Client: The target is subtilisin-chymotrypsin inhibitor-2A from Triticinae: MESGGATAGVGAEKNSWPEVVGLSSEEAKKKIIEHKPDASVHVVPADSFVTMDYNTGRVRVFVDSNDKVTKAPRIG

The starting nanobody, numbered sequentially along its chain, is: EVQLVESGGGLVQPGGSLRLSCAASGSIDSIKQMAWYRQAPGKGRELVAGILSSGRTKYADSVKGRFTISRDNAKNTLYLQMNSLRPEDTAVYYCAFGLTSRVTGGLAYYWGQGTLVTVSS

The predicted pose of the binder on its target:
């Protein structure tokens, strides 16, 4: 099936958001949803454990104590 | 690319001890977390113990007080000391590293092939 191949986004489908590093969690979520409207965005403290599984519908946003994104969010 | 190799598994009597090691090789960027998982036959993979880059640890309730996770930062090696082993600890044990790429900033997960621990009653 051409679920990815027929759309401009398959080869160019965005899977990370380095541009949101340093932004607030709310602004990061907005930008992520703009590119991936079905994303399950999980805002997570940078000093917490996360499950080591891969989930194509999930984007984790790691934030510091000031609610600033510390690492580029990625699908997974 | 990172490769993880577990060792130290084997057959042990109830009440016995084993020490698992996980050696990481390759380009090790920034470590976020390391963990041991296990999978018993017919069961899902479950967290046993984890350690963050900060040194904070987390243990499954079933292993608290019996298992100790530790690491050697200089050697990129993760350990699991397993004491007072029980038959229900029988499983394949996997190490897992969560690394942050300095190039992309993304979190990538790496898994070992697993080492079998059998606790024979």
């Amino acid at each position: 099936m051409e679920s990815g191949g027929a759309t401009a986004g398959v080869g160019a489908e965005k899977n990370s958001w380095p541009e949101v590093v340093g932004l607030s969690s709310e602004e990061a979520k907005k930008k992520i949803i703009e590119h991936k409207p079905d994303a399950s965005v999980h805002v997570v403290p940078a000093d917490s454990f996360v499950t080591m599984d891969y989930n194509t519908g999930r984007v984790r946003v790691f934030v510091d104590s000031n609610d600033k994104v510390t690492k580029a969010p990625r699908i997974g | 690319e990172v490769q993880l190799v577990e060792s130290g598994g084997g057959l042990v009597q109830p009440g016995g001890s084993l020490r698992l090691s996980c050696a990481a090789s390759g380009s090790i960027d920034s470590i976020k977390q390391m963990a041991w998982y296990r999978q018993a036959p017919g069961k899902g993979r479950e967290l046993v113990a984890g350690i963050l880059s900060s040194g904070r640890t987390k243990y499954a309730d079933s292993v608290k007080g019996r298992f100790t996770i530790s690491r050697d930062n200089a050697k990129n090696t993760l350990y699991l000391q397993m004491n007072s082993l029980r038959p229900e600890d029988t499983a394949v044990y996997y190490c897992a590293f969560g690394l942050t790429s300095r190039v992309t900033g993304g979190l990538a997960y790496y898994w070992g092939q697993g080492t079998l621990v059998t606790v024979s009653s």

Consultant: All structures and binding effects here are inferred by computation, not observed in experiments.

Client: The first mutant is A96R. In CDR3, the binder's Ala96 rests against the target's Met52. What does arginine do there?

Consultant: It ranks far worse than the start, with no reliable binding arrangement predicted. A long, charged side chain probably suits this spot beside a greasy methionine poorly.

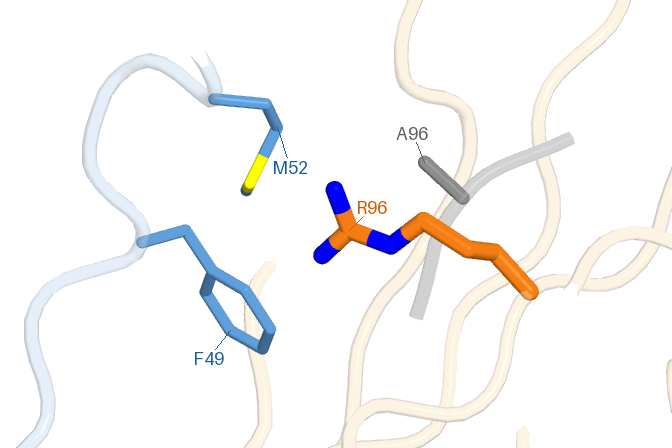
A96R near target Phe49 and Met52, with the old side chain gray, the new one orange and target residues blue. Dashes in these pictures mark polar contacts in a single prediction; the discussion ignores those that don't recur across predictions.

Client: What about Q33K, in CDR1? The binder's Gln33 lies against target Phe49, Val50 and Met52 and hydrogen-bonds to the Val50 backbone.

Consultant: This one ranks far worse, and its placement is uncertain. Glutamine's neutral amide can both donate and accept hydrogen bonds. Lysine can only donate, and would bring a charge among nonpolar side chains, which may explain the loss.

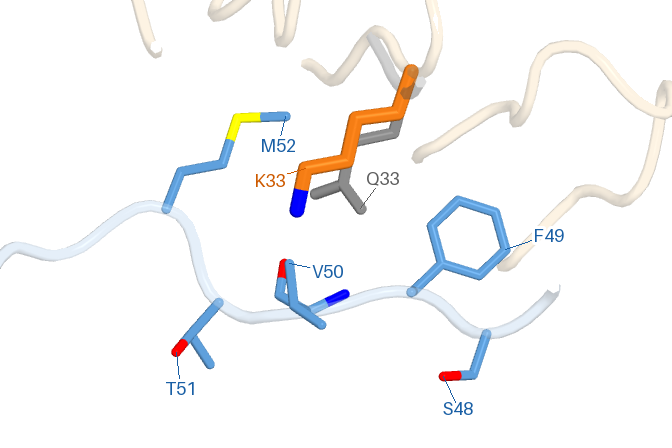
Q33K laid onto the earlier design's pose, with target Phe49, Val50 and Met52.

Client: In CDR3, the binder's Phe97 only grazes target Met52. How does F97L fare?

Consultant: The ranking is about level, so the start remains the running best. Leucine grazes Met52 too, and the binder's Ala35 picks up a contact with target Phe49. The aromatic ring seems to contribute little here.

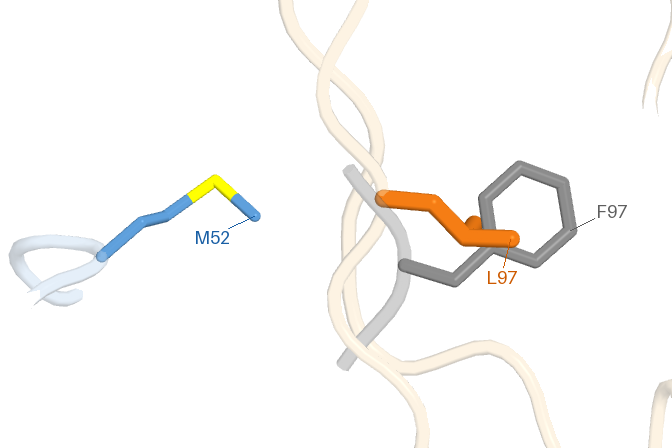
F97L beside target Met52.

Client: And G106I? The binder's Gly106, also in CDR3, just brushes target Arg74.

Consultant: The mutant ranks worse, and the prediction settles on no clear complex. Isoleucine branches close to the backbone and may restrict a loop shape that glycine allows, though no contacts are available to confirm that.

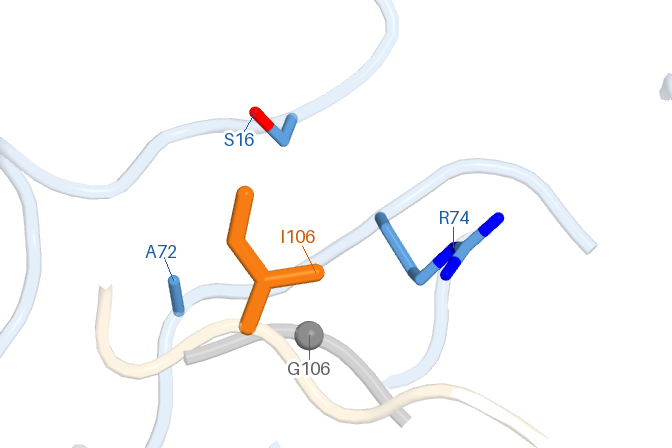
G106I with target Ser16, Ala72 and Arg74.

Client: Back at the binder's Ala96, against target Met52, what happens with A96D?

Consultant: It ranks worse, again without a dependable placement. Both charges have now cost something here, which suggests that a small, nonpolar residue is the better neighbor for Met52.

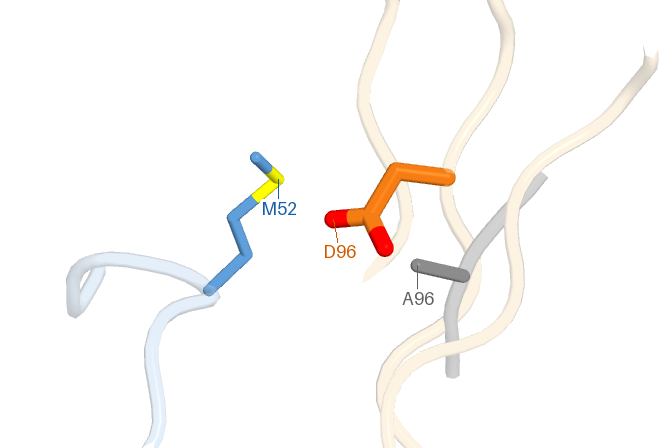
A96D beside target Met52.

Client: Next is K32Y, in CDR1. The binder's Lys32 hydrogen-bonds to the backbone of target Ser48 and leans on Phe62.

Consultant: Tyrosine ranks far better and becomes the running best. It keeps both contacts and adds one with target Lys71. Elsewhere, the binder's Gly105 gains a backbone-to-backbone hydrogen bond with target Ala72, while its Tyr109 loses touch with target Asp53. The ring probably offers Phe62 and Lys71 a broad surface while the hydroxyl still reaches Ser48.

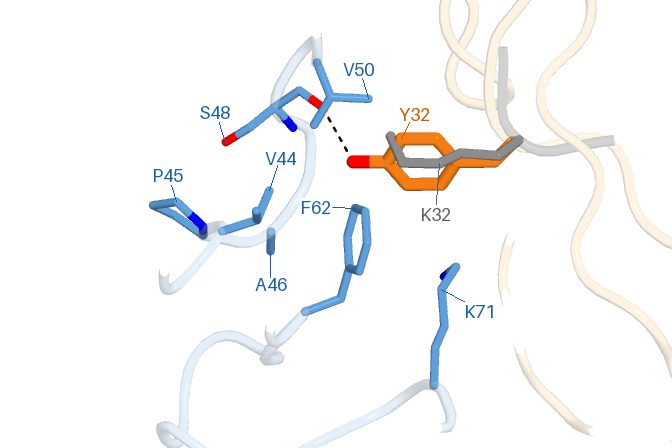
K32Y with target Ser48, Val50, Phe62 and Lys71.

Client: With Tyr32 in place, what does G105N do? That CDR3 glycine has only its backbone bond to target Ala72.

Consultant: It ranks better, so Asn105 is carried forward too. The Ala72 bond stays, and the asparagine hydrogen-bonds to the backbone of target Thr70 and nestles against Lys71. The binder's Thr100 also gains a hydrogen bond to that lysine. A compact amide seems well suited to this exposed stretch of target backbone.

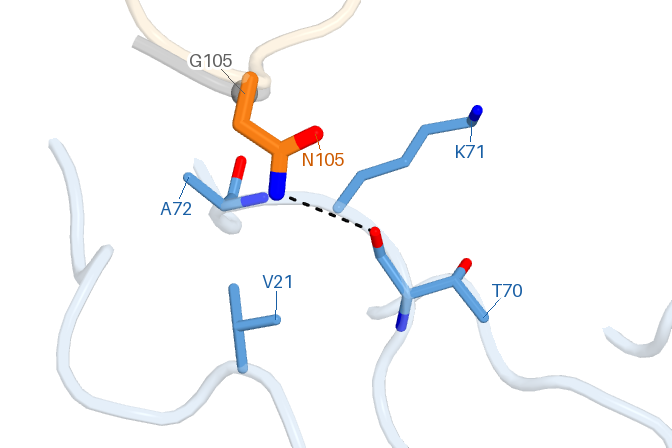
G105N with target Thr70, Lys71 and Ala72.

Client: How about A108S? The binder's Ala108, in CDR3, makes only glancing contact with target Arg74.

Consultant: Against the running best, it ranks far worse. Serine meets Arg74 just as lightly, and the bond from the binder's Thr100 to target Lys71 disappears. The contacts do not really explain so large a drop.

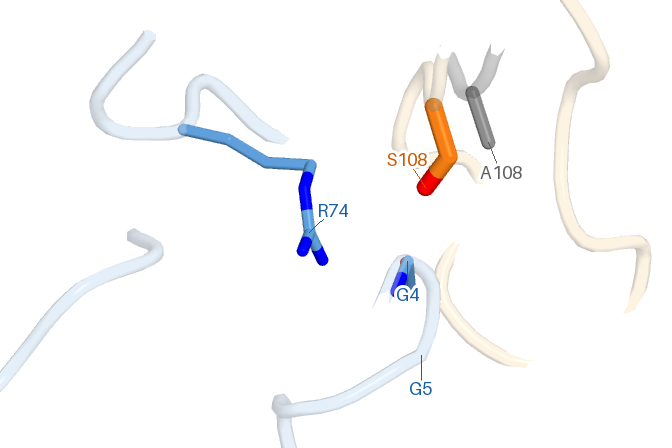
A108S with target Gly4, Gly5 and Arg74.

Client: Now Y32L. The binder's Tyr32 bonds to the target's Ser48 backbone and touches Phe62 and Lys71.

Consultant: Leucine ranks far worse. It keeps only the Phe62 contact, and the binder shifts. New contacts form with target Val50 and Arg74, but binder residues Ala96, Thr100 and Asn105 lose their links to target Met52, Lys71 and Thr70, respectively. Hydrophobicity alone seems insufficient: lysine and tyrosine both have a polar tip for Ser48, which leucine lacks.

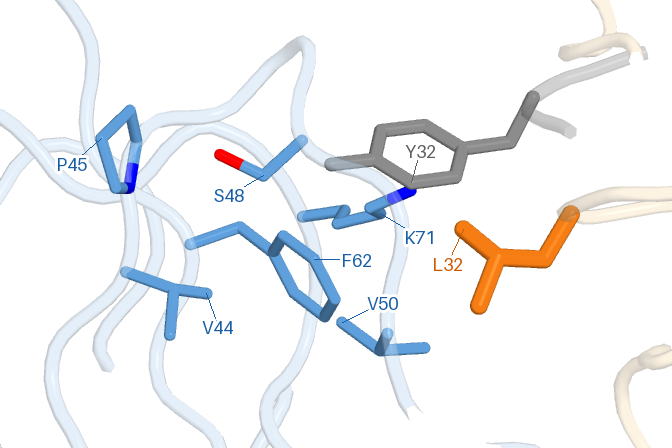
Y32L with target Ser48, Val50, Phe62 and Lys71.

Client: What comes of N105W? The binder's Asn105 bonds to the backbones of target Thr70 and Ala72 and sits against Lys71.

Consultant: The result ranks far worse. Tryptophan lies against target Pro18 and Ala72, with neither hydrogen bond. The binder's Thr100 also loses its bond to target Lys71, and its Tyr109 parts from target Val50. The bulky ring probably pulls the loop away from its polar partners.

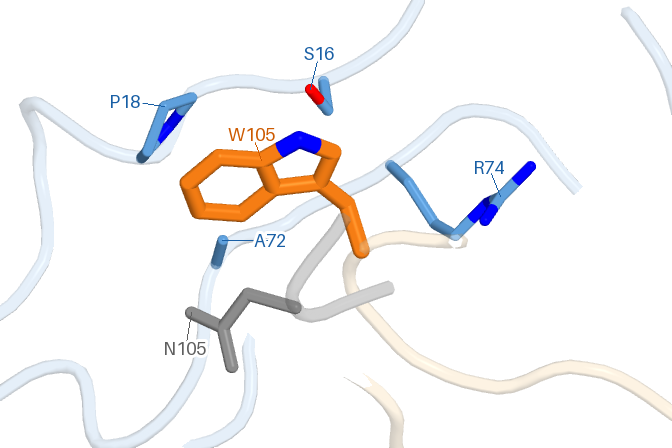
N105W, with the old binder laid onto the new pose, near target Pro18, Ala72 and Arg74.

Client: And Q33L? In the running best, the binder's Gln33 touches target Phe49 and Met52 and bonds to the Val50 backbone.

Consultant: That swap ranks far worse. Leucine retains only Met52, and the bond between binder Thr100 and target Lys71 goes as well. Taken with Q33K, this suggests the position needs a neutral side chain that can hydrogen-bond, despite its greasy surroundings.

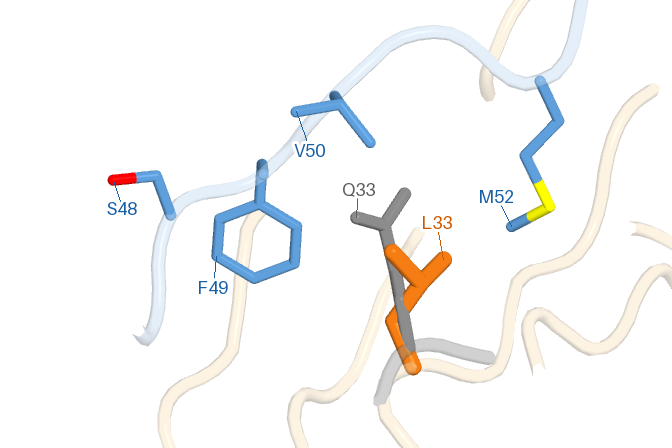
Q33L with target Phe49, Val50 and Met52.

Client: In CDR2, the binder's Leu52 fits against target Asp47, Ser48 and Phe49. What does L52Y give?

Consultant: A mutant that ranks far worse, with no trustworthy position on the target. Leucine may already fill the space against this loop, leaving little room for a longer, rigid ring.

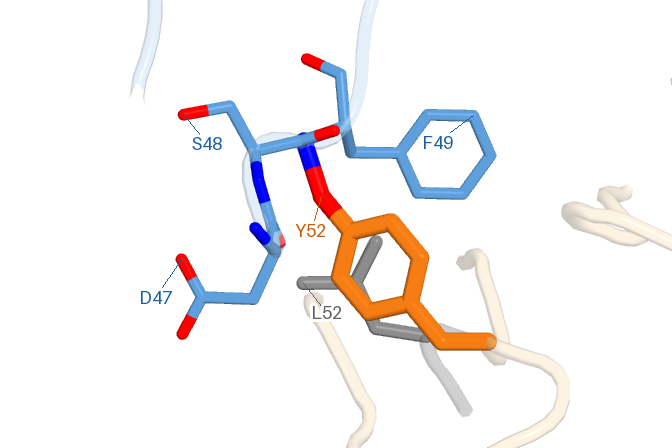
L52Y with target Asp47, Ser48 and Phe49.

Client: This mutant combines Y32F, G106Q, L107K and Y109F. On the target, Tyr32 engages Ser48, Phe62 and Lys71, while Gly106 skims Ala72 and Arg74. Leu107 touches Phe62 and bonds through its backbone to Arg74, and Tyr109 touches Val50 and Met52 and hydrogen-bonds to Arg60.

Consultant: Together they rank worse, and the binder sits differently. Its two phenylalanines keep nonpolar contacts but lose the bonds to target Ser48 and Arg60. Its Gln106 and Lys107 make backbone bonds to target Arg74, but Lys107 misses Phe62. Binder Thr100 and Asn105 also give up their links to target Lys71, and Asn105 its bond to Thr70. The lost hydrogen bonds may matter, but no single swap can be blamed.

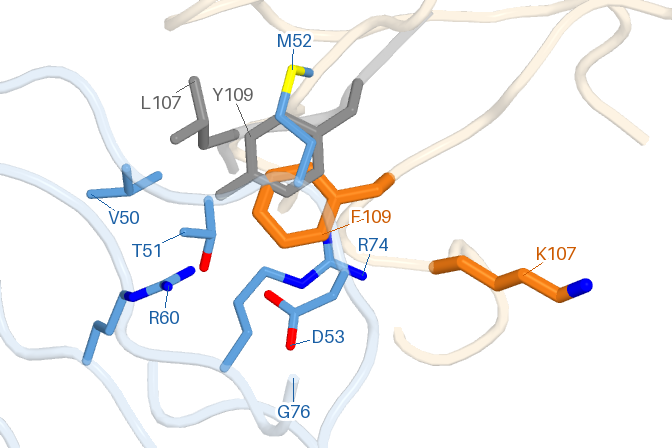
Y109F and L107K with target Val50, Met52, Arg60 and Arg74.

Client: What about I51L, S54W, T57S and N105T together? In the binder's CDR2, Ile51 and Thr57 lightly touch target Phe49, and Ser54 hydrogen-bonds to target Asp47. Its Asn105 engages target Thr70, Lys71 and Ala72.

Consultant: The set ranks far worse and yields no convincing complex. Tryptophan could crowd Asp47, and threonine may be too short to replace the asparagine's bond to Thr70, but these effects cannot be separated.

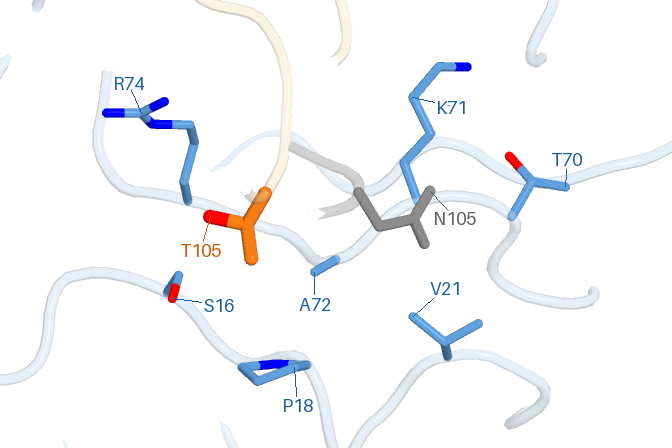
N105T with target Thr70, Lys71 and Ala72.

Client: Here are G98A, T100E, G106K and A108S, all in CDR3. On the target, Gly98 grazes Met52, Thr100 touches and hydrogen-bonds to Lys71, Gly106 skims Ala72 and Arg74, and Ala108 brushes Arg74.

Consultant: This combination ranks better, and all four swaps enter the running best. Ala98 now presses on target Met52, Glu100 forms a salt bridge with target Lys71, and Lys106 lies along target Arg74. Ser108 has no lasting contact. The binder's Tyr32 and Gln33 gain contact with target Val50, and its Thr104 makes a backbone bond to Arg74. Lost are the binder's Tyr32 contact with Lys71, its Ala96 contact with Met52 and its Arg56 salt bridge to target Asp47.

Charge pairing and extra packing plausibly help, though none of the swaps can take the credit alone. A108S ranked far worse by itself, so its effect may be offset or depend on its neighbors. Position 106 also has room for a long, flexible side chain in this setting, whatever troubled isoleucine.

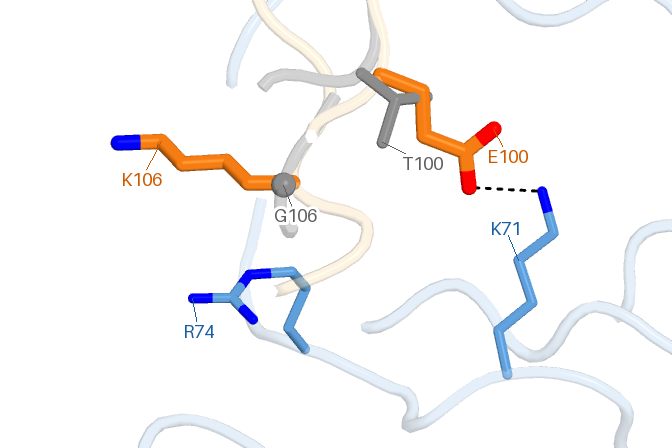
T100E and G106K, with the old binder laid onto the new pose, beside target Lys71 and Arg74.

Client: What does Y109F do alone on that design? The binder's Tyr109 touches target Met52 and Asp53 and hydrogen-bonds to Arg60.

Consultant: The ranking hardly moves, and tyrosine stays. Phenylalanine keeps the Met52 and Asp53 contacts without the Arg60 bond, so the ring appears to matter more than the hydroxyl.

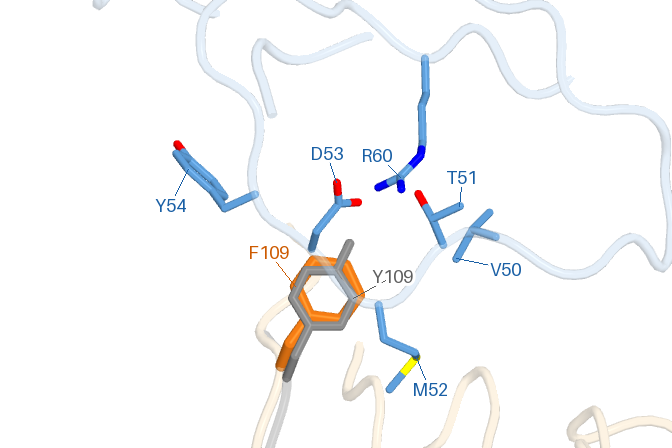
Y109F with target Met52, Asp53 and Arg60.

Client: Which design is best overall?

Consultant: The one carrying K32Y, G98A, T100E, G105N, G106K and A108S. It ranks far better than the start, and its interface is confidently predicted: EVQLVESGGGLVQPGGSLRLSCAASGSIDSIYQMAWYRQAPGKGRELVAGILSSGRTKYADSVKGRFTISRDNAKNTLYLQMNSLRPEDTAVYYCAFALESRVTNKLSYYWGQGTLVTVSS

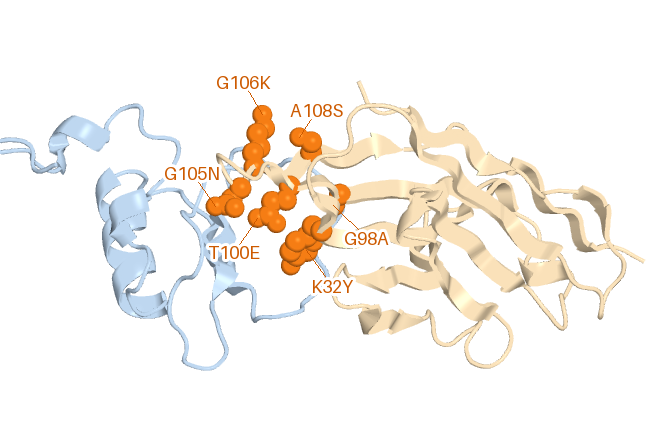
The final complex, with the target pale blue, the binder pale orange and side chains that differ from the start as orange spheres.

Client: So what does this target want from a binder?

Consultant: The predictions favor a close fit along the target loop from Asp47 to Asp53. On the binder, that means tyrosine at 32, reaching the Ser48 backbone and Phe62, and glutamine at 33, bonding to the Val50 backbone. Leucine at 52 fits the loop, with binder Ser54 and Arg56 bonding to Asp47. Target Met52 is covered by nonpolar surfaces, including binder Ala98, framework Tyr37 and Trp111, and an aromatic ring at 109.

Toward target Lys71 and Arg74, the predictions favor a polar CDR3, with asparagine at 105 and, as part of a group of swaps, glutamate at 100 and lysine at 106. They disfavor charge at binder position 96, lysine at 33, leucine at 32 or 33, large rings at 52 or 105, isoleucine at 106, and serine at 108 on its own.